The target was OsmE, an osmotically inducible lipoprotein from Stutzerimonas nitrititolerans. Its binding site combined helices, strands and loops, with several arginines and lysines among nonpolar side chains.

Target sequence: MLKHAFIAIGLVTAVSGCASNSQNPLDRVTYRGEPLVKDVKHGMSQERVLALGGEPSSVTPRTARPGLCQEYVLYHDGHETPYYVTFDSSGHVDGKGFLTCAQMEENQR

Starting antibody Fv: VH: QVQLVESGGGLVQPGRSLRLSCAASGFTFRHINMHWVRQVPGKGLEWVSGINNRGDTIVYADFVKGRFTIARDNAKNSLFLQMNSLRAEDTALYYCAKPIPFGAELLDGMDVWGQGTTVTVSS VL: AIQMTQSPSSLSASVGDRVTITCRTSQTSLAIFNWYQQKPGKAPKLLIYDDDTLQSGVPSRFSGSGYGTDFTLTISSLQPEDFATYFCQQIYGYSMAFGQGTKVEIK

This is the structural model for those sequences.
């Protein structure tokens, strides 16, 4: 049976009037089979990421640190979930997650 | 180099309080989620709590039951654990740890650990 | 509650042996597994994350595998520095648990 995974969500001690851009922790299980989720590794080239996931929905320059952020939309059972892959200034993967690039940037400010 | 250094452990009586600190260096602390994990003699590792990089998402293990409060001060590169209503079963070596920096996951594999600070709860 | 069993609790092996340690969970297939090594007096060291991804700096003789409820850490050819205790860790949602450990001893 399910371990209760819960979930001290938004406790008063943690939140002081700021909305969190947080990802659903179950998304990495739901999307575990997606090549971008399963196979993108730290240090991977942009060319390899393109081969794994195809063209991103958008590419934007990073602002919290140098590099690029590629944004994808993943689909499961008719639902859409954003997924980013970030690259450092040398073009190698240094991050990924279930957020838009804008949300990822805001979390790193 | 990435380093985490815990402090604040000691011997305390049951029912009392203790505040643990963790000083972080060698990485951009405000970008990284942080955790407390304890090691109980003879029982192994137990995750205690996690806090995201911004400090606005917090998760506790069930056994905490409101007794512990995790907090961070990103300006001082510091993580804290306030432990109240301590019990004998809270006796352990307490580590602060950080997850792999690769993704945005609050819970993930812990790639850097401190050396721990010992808490002993005994009469 | 997630029930997790790490086995064996201890084993004796010689340098060069293939060693296999297993973690089993009561949950079907919806968790992430990580593996750690710990030597006496030291903090745990991450070996494998996301089921099968080797952490940077960890020798390639270590591998992770599994799916569903059974996950395995394998050491293909045991070395003198590999005598240690090994822990699995399971993550599901906001829930995290460690196995009780497997002590690998010299035969």
């Amino acid at each position: 049976m399910l371990k209760h995974a819960f979930i001290a969500i938004g406790l008063v001690t943690a939140v002081s009037g700021c909305a969190s851009n947080s990802q659903n922790p179950l998304d990495r299980v739901t999307y575990r089979g997606e090549p971008l989720v399963k196979d993108v590794k730290h240090g991977m080239s942009q060319e390899r990421v393109l081969a794994l996931g195809g063209e991103p929905s958008s590419v934007t320059p990073r602002t919290a640190r140098p590099g690029l952020c590629q944004e994808y939309v993943l689909y499961h059972d008719g639902h859409e979930t954003p997924y980013y892959v970030t690259f450092d200034s040398s073009g190698h993967v240094d991050g990924k997650g279930f957020l838009t690039c804008a949300q990822m940037e805001e979390n790193q400010r | 180099q990435v380093q985490l250094v815990e402090s604040g452990g000691g011997l305390v009586q049951p029912g009392r309080s203790l505040r643990l600190s963790c000083a972080a260096s060698g990485f951009t602390f405000r970008h990284i989620n942080m955790h407390w994990v304890r090691q109980v003699p003879g029982k192994g590792l137990e995750w205690v709590s996690g806090i995201n990089n911004r400090g606005d998402t917090i998760v506790y293990a069930d056994f905490v039951k409101g007794r512990f409060t995790i907090a961070r001060d990103n300006a001082k590169n510091s993580l804290f654990l306030q432990m109240n209503s301590l019990r004998a079963e809270d006796t352990a070596l307490y580590y602060c740890a950080k997850p792999i920096p690769f993704g945005a996951e609050l819970l993930d594999g812990m790639d850097v650990w401190g050396q721990g600070t010992t808490v002993t709860v005994s009469s | 509650a997630i029930q997790m069993t790490q086995s064996p609790s201890s084993l004796s092996a010689s340098v060069g042996d293939r060693v296999t340690i297993t973690c089993r969970t009561s949950q079907t297939s919806l968790a992430i597994f990580n593996w750690y090594q710990q030597k006496p007096g030291k903090a745990p060291k991450l070996l494998i994350y996301d089921d099968d991804t080797l952490q940077s700096g960890v020798p390639s003789r270590f591998s992770g595998s599994g799916y569903g409820t059974d996950f395995t850490l394998t050491i293909s050819s045991l070395q003198p520095e590999d005598f240690a205790t090994y822990f699995c860790q399971q993550i599901y949602g906001y829930s995290m648990a460690f196995g009780q450990g497997t002590k690998v001893e010299i035969k």

The prefixes H: and L: mark the binder's heavy and light chains, and unprefixed residues belong to OsmE. Numbering is sequential along each chain. All structures and outcomes were computed, and none was confirmed by experiment.

The first candidate changed F to D at position H:102 and A to W at H:104, both in CDR-H3. The phenylalanine had rested against V40 to H42 and V93 to K96, and both residues had made backbone hydrogen bonds with K96. Carrying these replacements, the binder was predicted to attach far less firmly than the starting design. No reliable pose emerged, so both the missing ring and the added bulk remained suspects.

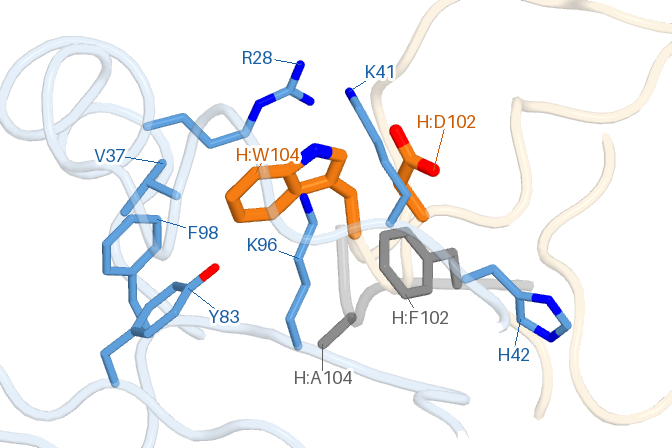
F to D at H:102 and A to W at H:104 near H42 and K96, with old side chains gray, new ones orange and target residues blue. These views use one predicted model apiece and draw its polar contacts as dashes; the text follows the consensus of the predictions, so the two can differ.

Next came D to I at position H:56, which had hydrogen-bonded to S20, and Q to W at L:27, which had no lasting contact. What followed was impaired predicted binding. The isoleucine lay against C18 and S20 in a shifted pose, while the tryptophan found no steady partner. Nonpolar contact may have been a poor substitute for the hydrogen bond.

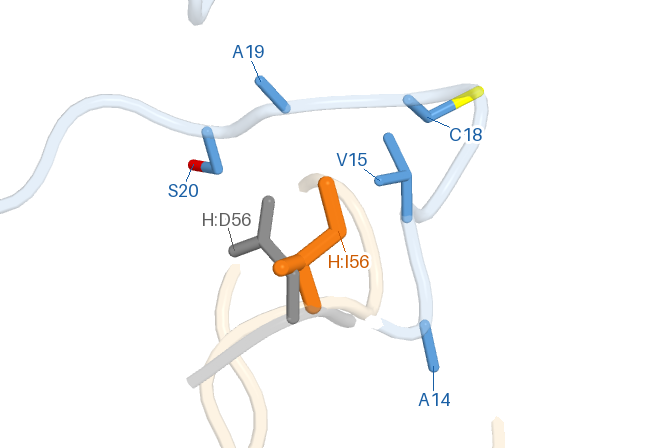
D to I at H:56, near C18 and S20.

A single replacement, E to D at position H:105, shortened a side chain that had hydrogen-bonded to Q23 and lain along R28 in a salt bridge. This binder was expected to bind less avidly than the starting design. Aspartate kept only the salt bridge, and as the pose moved, H:F102 lost its backbone bond to K96. Charge alone seemed insufficient without glutamate's extra reach.

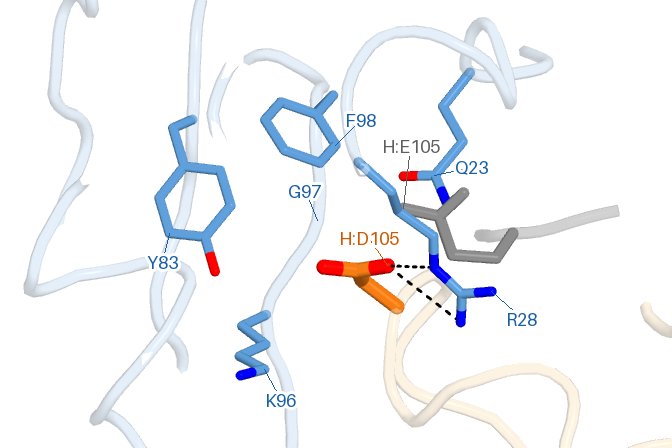
E to D at H:105 near Q23 and R28, with the old binder laid onto the new pose.

R to G at position H:54 and D to G at H:108 removed two side chains. The arginine had bonded to the E106 backbone and touched N107, and the aspartate had formed a salt bridge with R28. The prediction: far worse. No dependable pose was available, so lost polar contacts and glycine's flexibility were only possible causes.

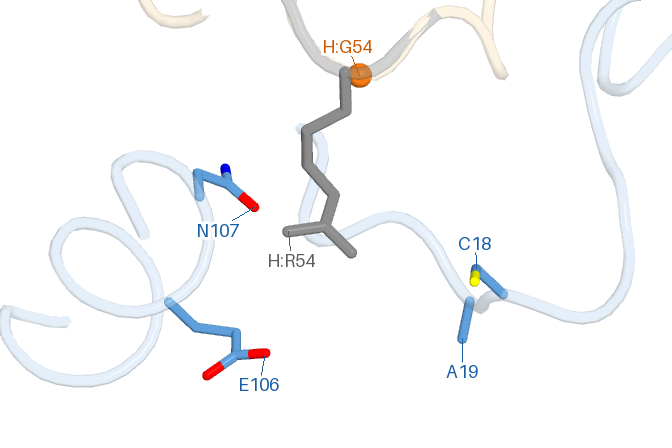
R to G at H:54 near E106 and N107, with the variant laid onto the earlier pose.

Another candidate paired D to G at position H:108, the partner of R28, with A to Y at L:31, whose backbone had bonded to R32. It was modelled as a far looser binder than the starting design. Its placement was also uncertain. Two large losses now shared the removal of H:D108, suggesting that its salt bridge mattered, though neither isolated it.

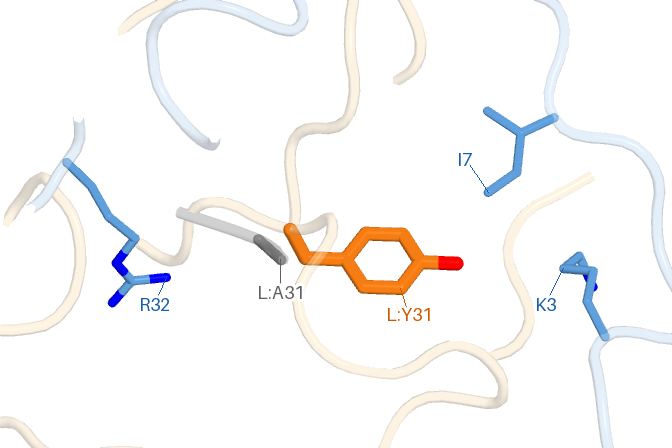
A to Y at L:31, near R32.

N to H at position H:52, which had grazed S20, accompanied F to T at H:102, the ring against H42 and V93 to K96. The computed verdict was a loss. Histidine only brushed S22. Threonine preserved the backbone bond to K96 but none of the packing, which suggested that this surface needed a large nonpolar side chain.

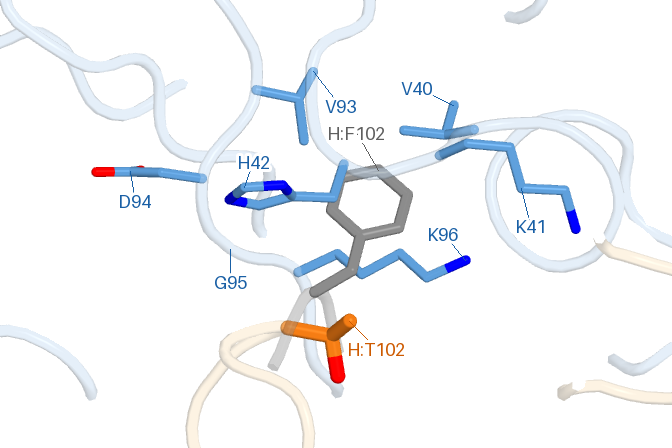
F to T at H:102, near H42, V93 and K96.

Still on the starting design, G to F at position H:103 was combined with L to R at L:30. The glycine had skimmed Y84 and K96, and the leucine had leaned on V29. With this pair, the binder was predicted to attach more firmly, and it became the best design so far. The new ring lay against R28 and K96, and its backbone bonded to Q23, while L:R30 hardly reached V29. The pose shifted, and L:D50 gained a salt bridge to R28. Aromatic rings can pack well along arginine and lysine side chains, a plausible source of the gain.

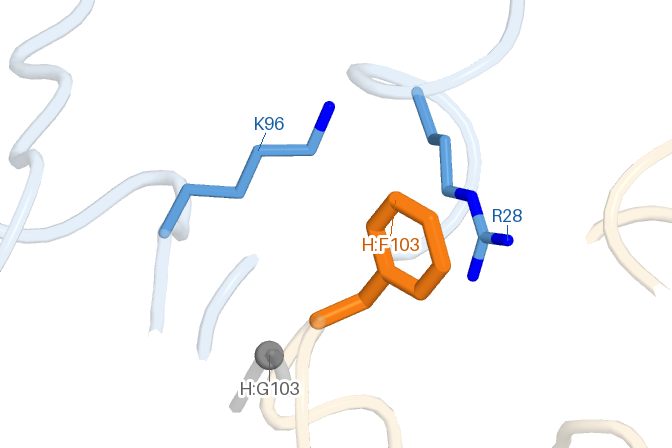
G to F at H:103, near R28 and K96.

That design then received N to I at position H:52, by now hydrogen-bonded to S20, and S to N at L:95, which lacked a steady partner. The predicted consequence was severe impairment. Isoleucine merely grazed S20, and L:N95 remained unengaged. The lost hydrogen bond may have contributed, but the contacts did not explain so large a drop.

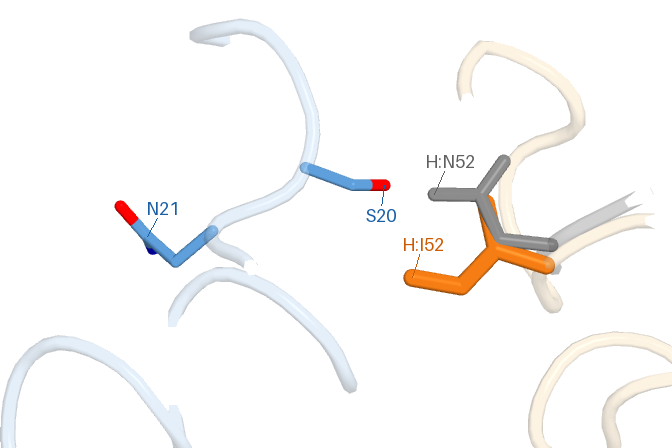
N to I at H:52, near S20 and N21.

I to M at position H:58 and A to E at L:31 altered residues in faint contact with A8 to G10 and with R32, respectively. This candidate was expected to bind far less avidly than the best design so far. Methionine brushed V12, and glutamate formed no salt bridge with R32. The pose moved, costing H:D56 some contact with S20 and H:F103 its bond to Q23, so the damage may have been indirect.

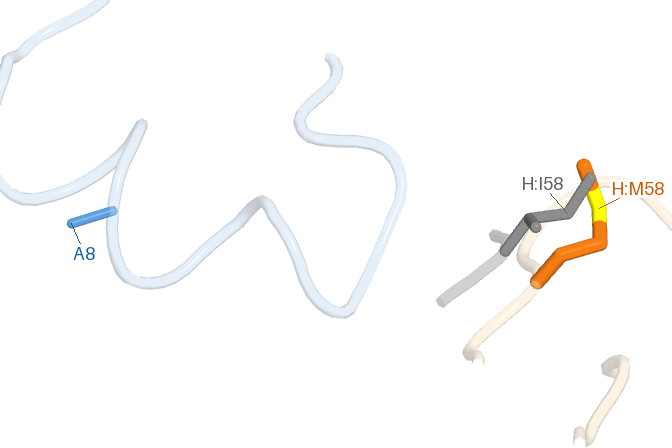
I to M at H:58, near A8.

D to E at position H:56 and Y to W at L:92 enlarged two side chains. The aspartate had bonded to both the side chain and backbone of S20, and the tyrosine had rested on M1 and L26. The computed call: worse. Glutamate only skimmed C18 and S20, and tryptophan held no stable contact. Similar chemistry apparently could not make up for a different shape.

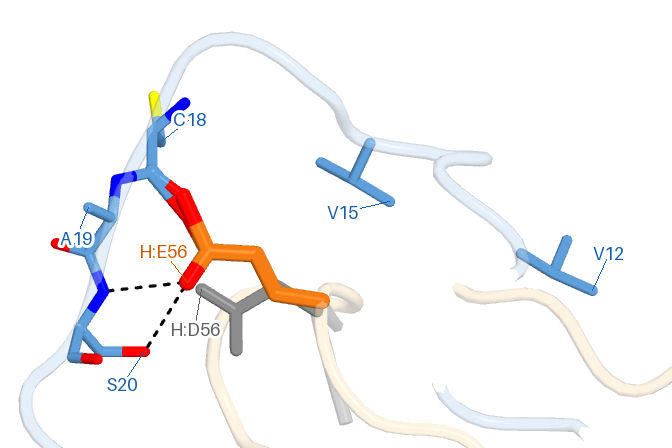
D to E at H:56, near C18 and S20.

Under evaluation next were I to H at position H:58, lightly touching A8 to G10, and Y to L at L:94, which had sat against P25. The result was a looser predicted binder than the best design so far. Histidine found no lasting partner, while leucine kept P25 and added V12. H:D56 again lost part of its hold on S20, a possible cause.

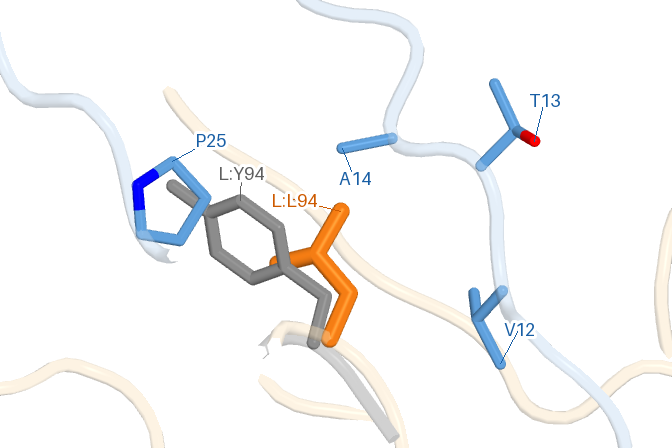
Y to L at L:94 near V12 and P25, with the old binder laid onto the new pose.

A to L at position H:104 came with T to S at L:53. The alanine had only brushed Q23, Y84 and K96, and the threonine had hydrogen-bonded to K41. The predicted verdict was a gain, and both replacements were carried forward. Leucine reached Q108, and serine kept the K41 bond. In the shifted pose, H:H31, H:N53 and H:R54 gained polar contacts with Q108, N107 and E106, while H:D56 let go of S20. Closer engagement of that helix probably outweighed the loss.

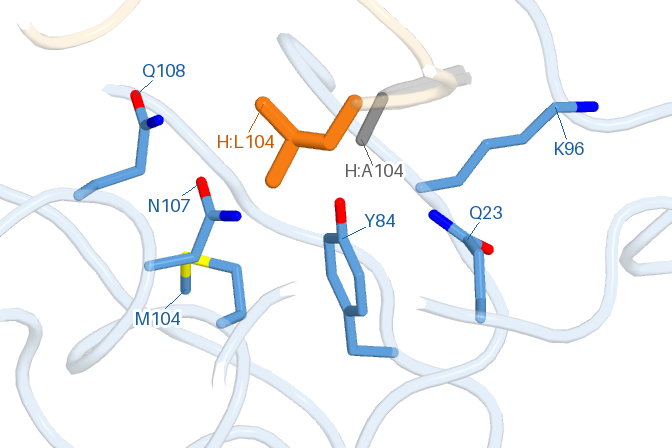
A to L at H:104, near M104, N107 and Q108.

A to G at position L:31 trimmed a residue whose backbone had bonded to R32. Carrying this replacement, the binder was expected to attach more firmly, and it became the best design so far. The bond remained, and L:Y92 gained packing against V29. Removing the methyl group perhaps let the light chain settle, consistent with the losses in pairs containing tyrosine or glutamate here.

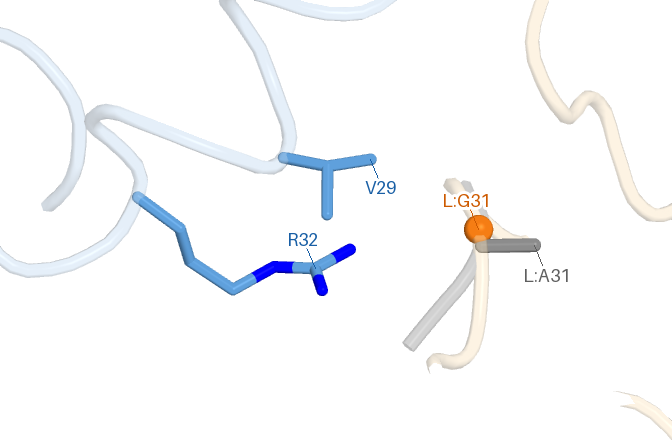
A to G at L:31, near V29 and R32.

The binder was then changed by L to P at position H:104 and R to F at L:30. The leucine had touched Q108 and bonded to Q23 through its backbone. The arginine's backbone had bonded to R32, despite their like charges. Predicted binding was greatly impaired. Proline lay against Y84, phenylalanine grazed V29 and R32, and the recently gained bonds to E106, N107 and Q108 disappeared. Proline's rigidity and missing amide hydrogen may have disturbed the loop, although either replacement could have been responsible.

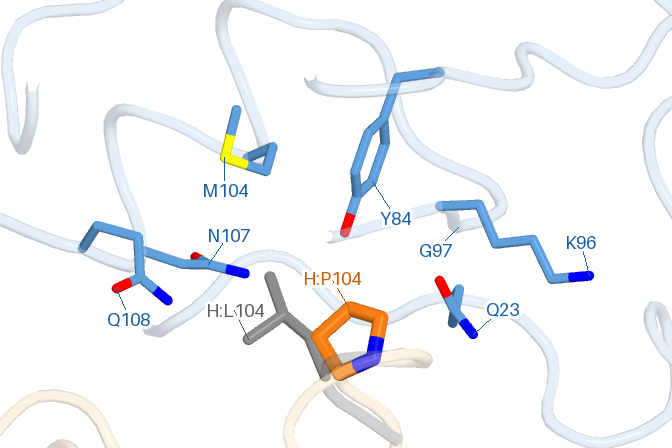
L to P at H:104, near Q23, Y84 and Q108.

F to S at position H:103 removed the ring lying against R28 and K96. This candidate was expected to bind less avidly than the best design so far. Serine kept the backbone bond to Q23 but lost the packing. Made alone, this replacement supported a role for the ring itself, in line with the earlier gain over glycine.

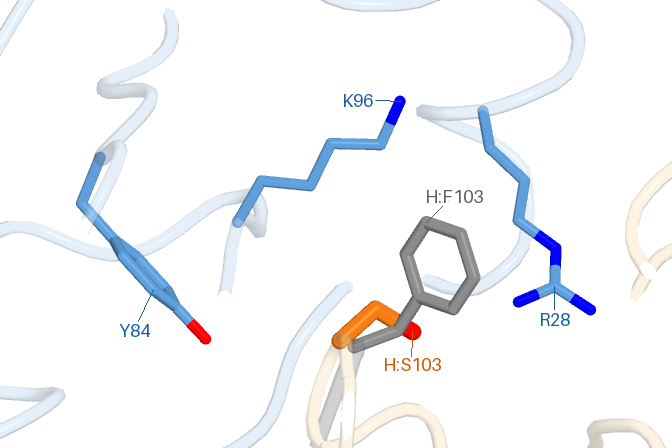
F to S at H:103, near R28, Y84 and K96.

The best design overall carried H:F103, H:L104, L:R30, L:G31 and L:S53, and its predicted binding was far better than that of the start.

Final sequence: VH: QVQLVESGGGLVQPGRSLRLSCAASGFTFRHINMHWVRQVPGKGLEWVSGINNRGDTIVYADFVKGRFTIARDNAKNSLFLQMNSLRAEDTALYYCAKPIPFFLELLDGMDVWGQGTTVTVSS VL: AIQMTQSPSSLSASVGDRVTITCRTSQTSRGIFNWYQQKPGKAPKLLIYDDDSLQSGVPSRFSGSGYGTDFTLTISSLQPEDFATYFCQQIYGYSMAFGQGTKVEIK

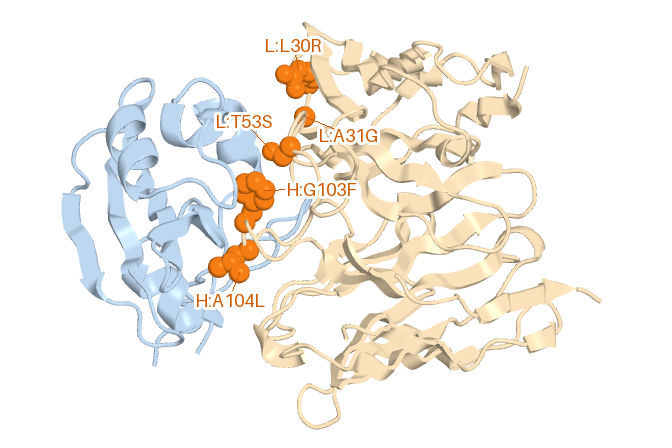
The final complex, with the target pale blue, the binder pale orange and side chains that differ from the start as orange spheres.

The predictions favored an interface centered on CDR-H3: aromatic rings at H:102 against the V93 to K96 strand and at H:103 against R28 and K96, with leucine at H:104 reaching Q108. Acidic side chains suited the basic site, with H:E105, H:D108 and L:D50 around R28, L:D51 at R32 and L:D52 at K41. Polar residues at H:31, H:53 and H:54 held E106 to Q108, tyrosines at L:92 and L:94 covered P25, L26 and V29, and glycine suited L:31. The clearest things to avoid were shortening H:E105 and removing the H:F103 ring. Paired replacements also argued, less certainly, against losing H:F102 or H:D108, replacing H:N52, H:D56 or H:I58, adding bulk at L:31, or putting proline or tryptophan at H:104.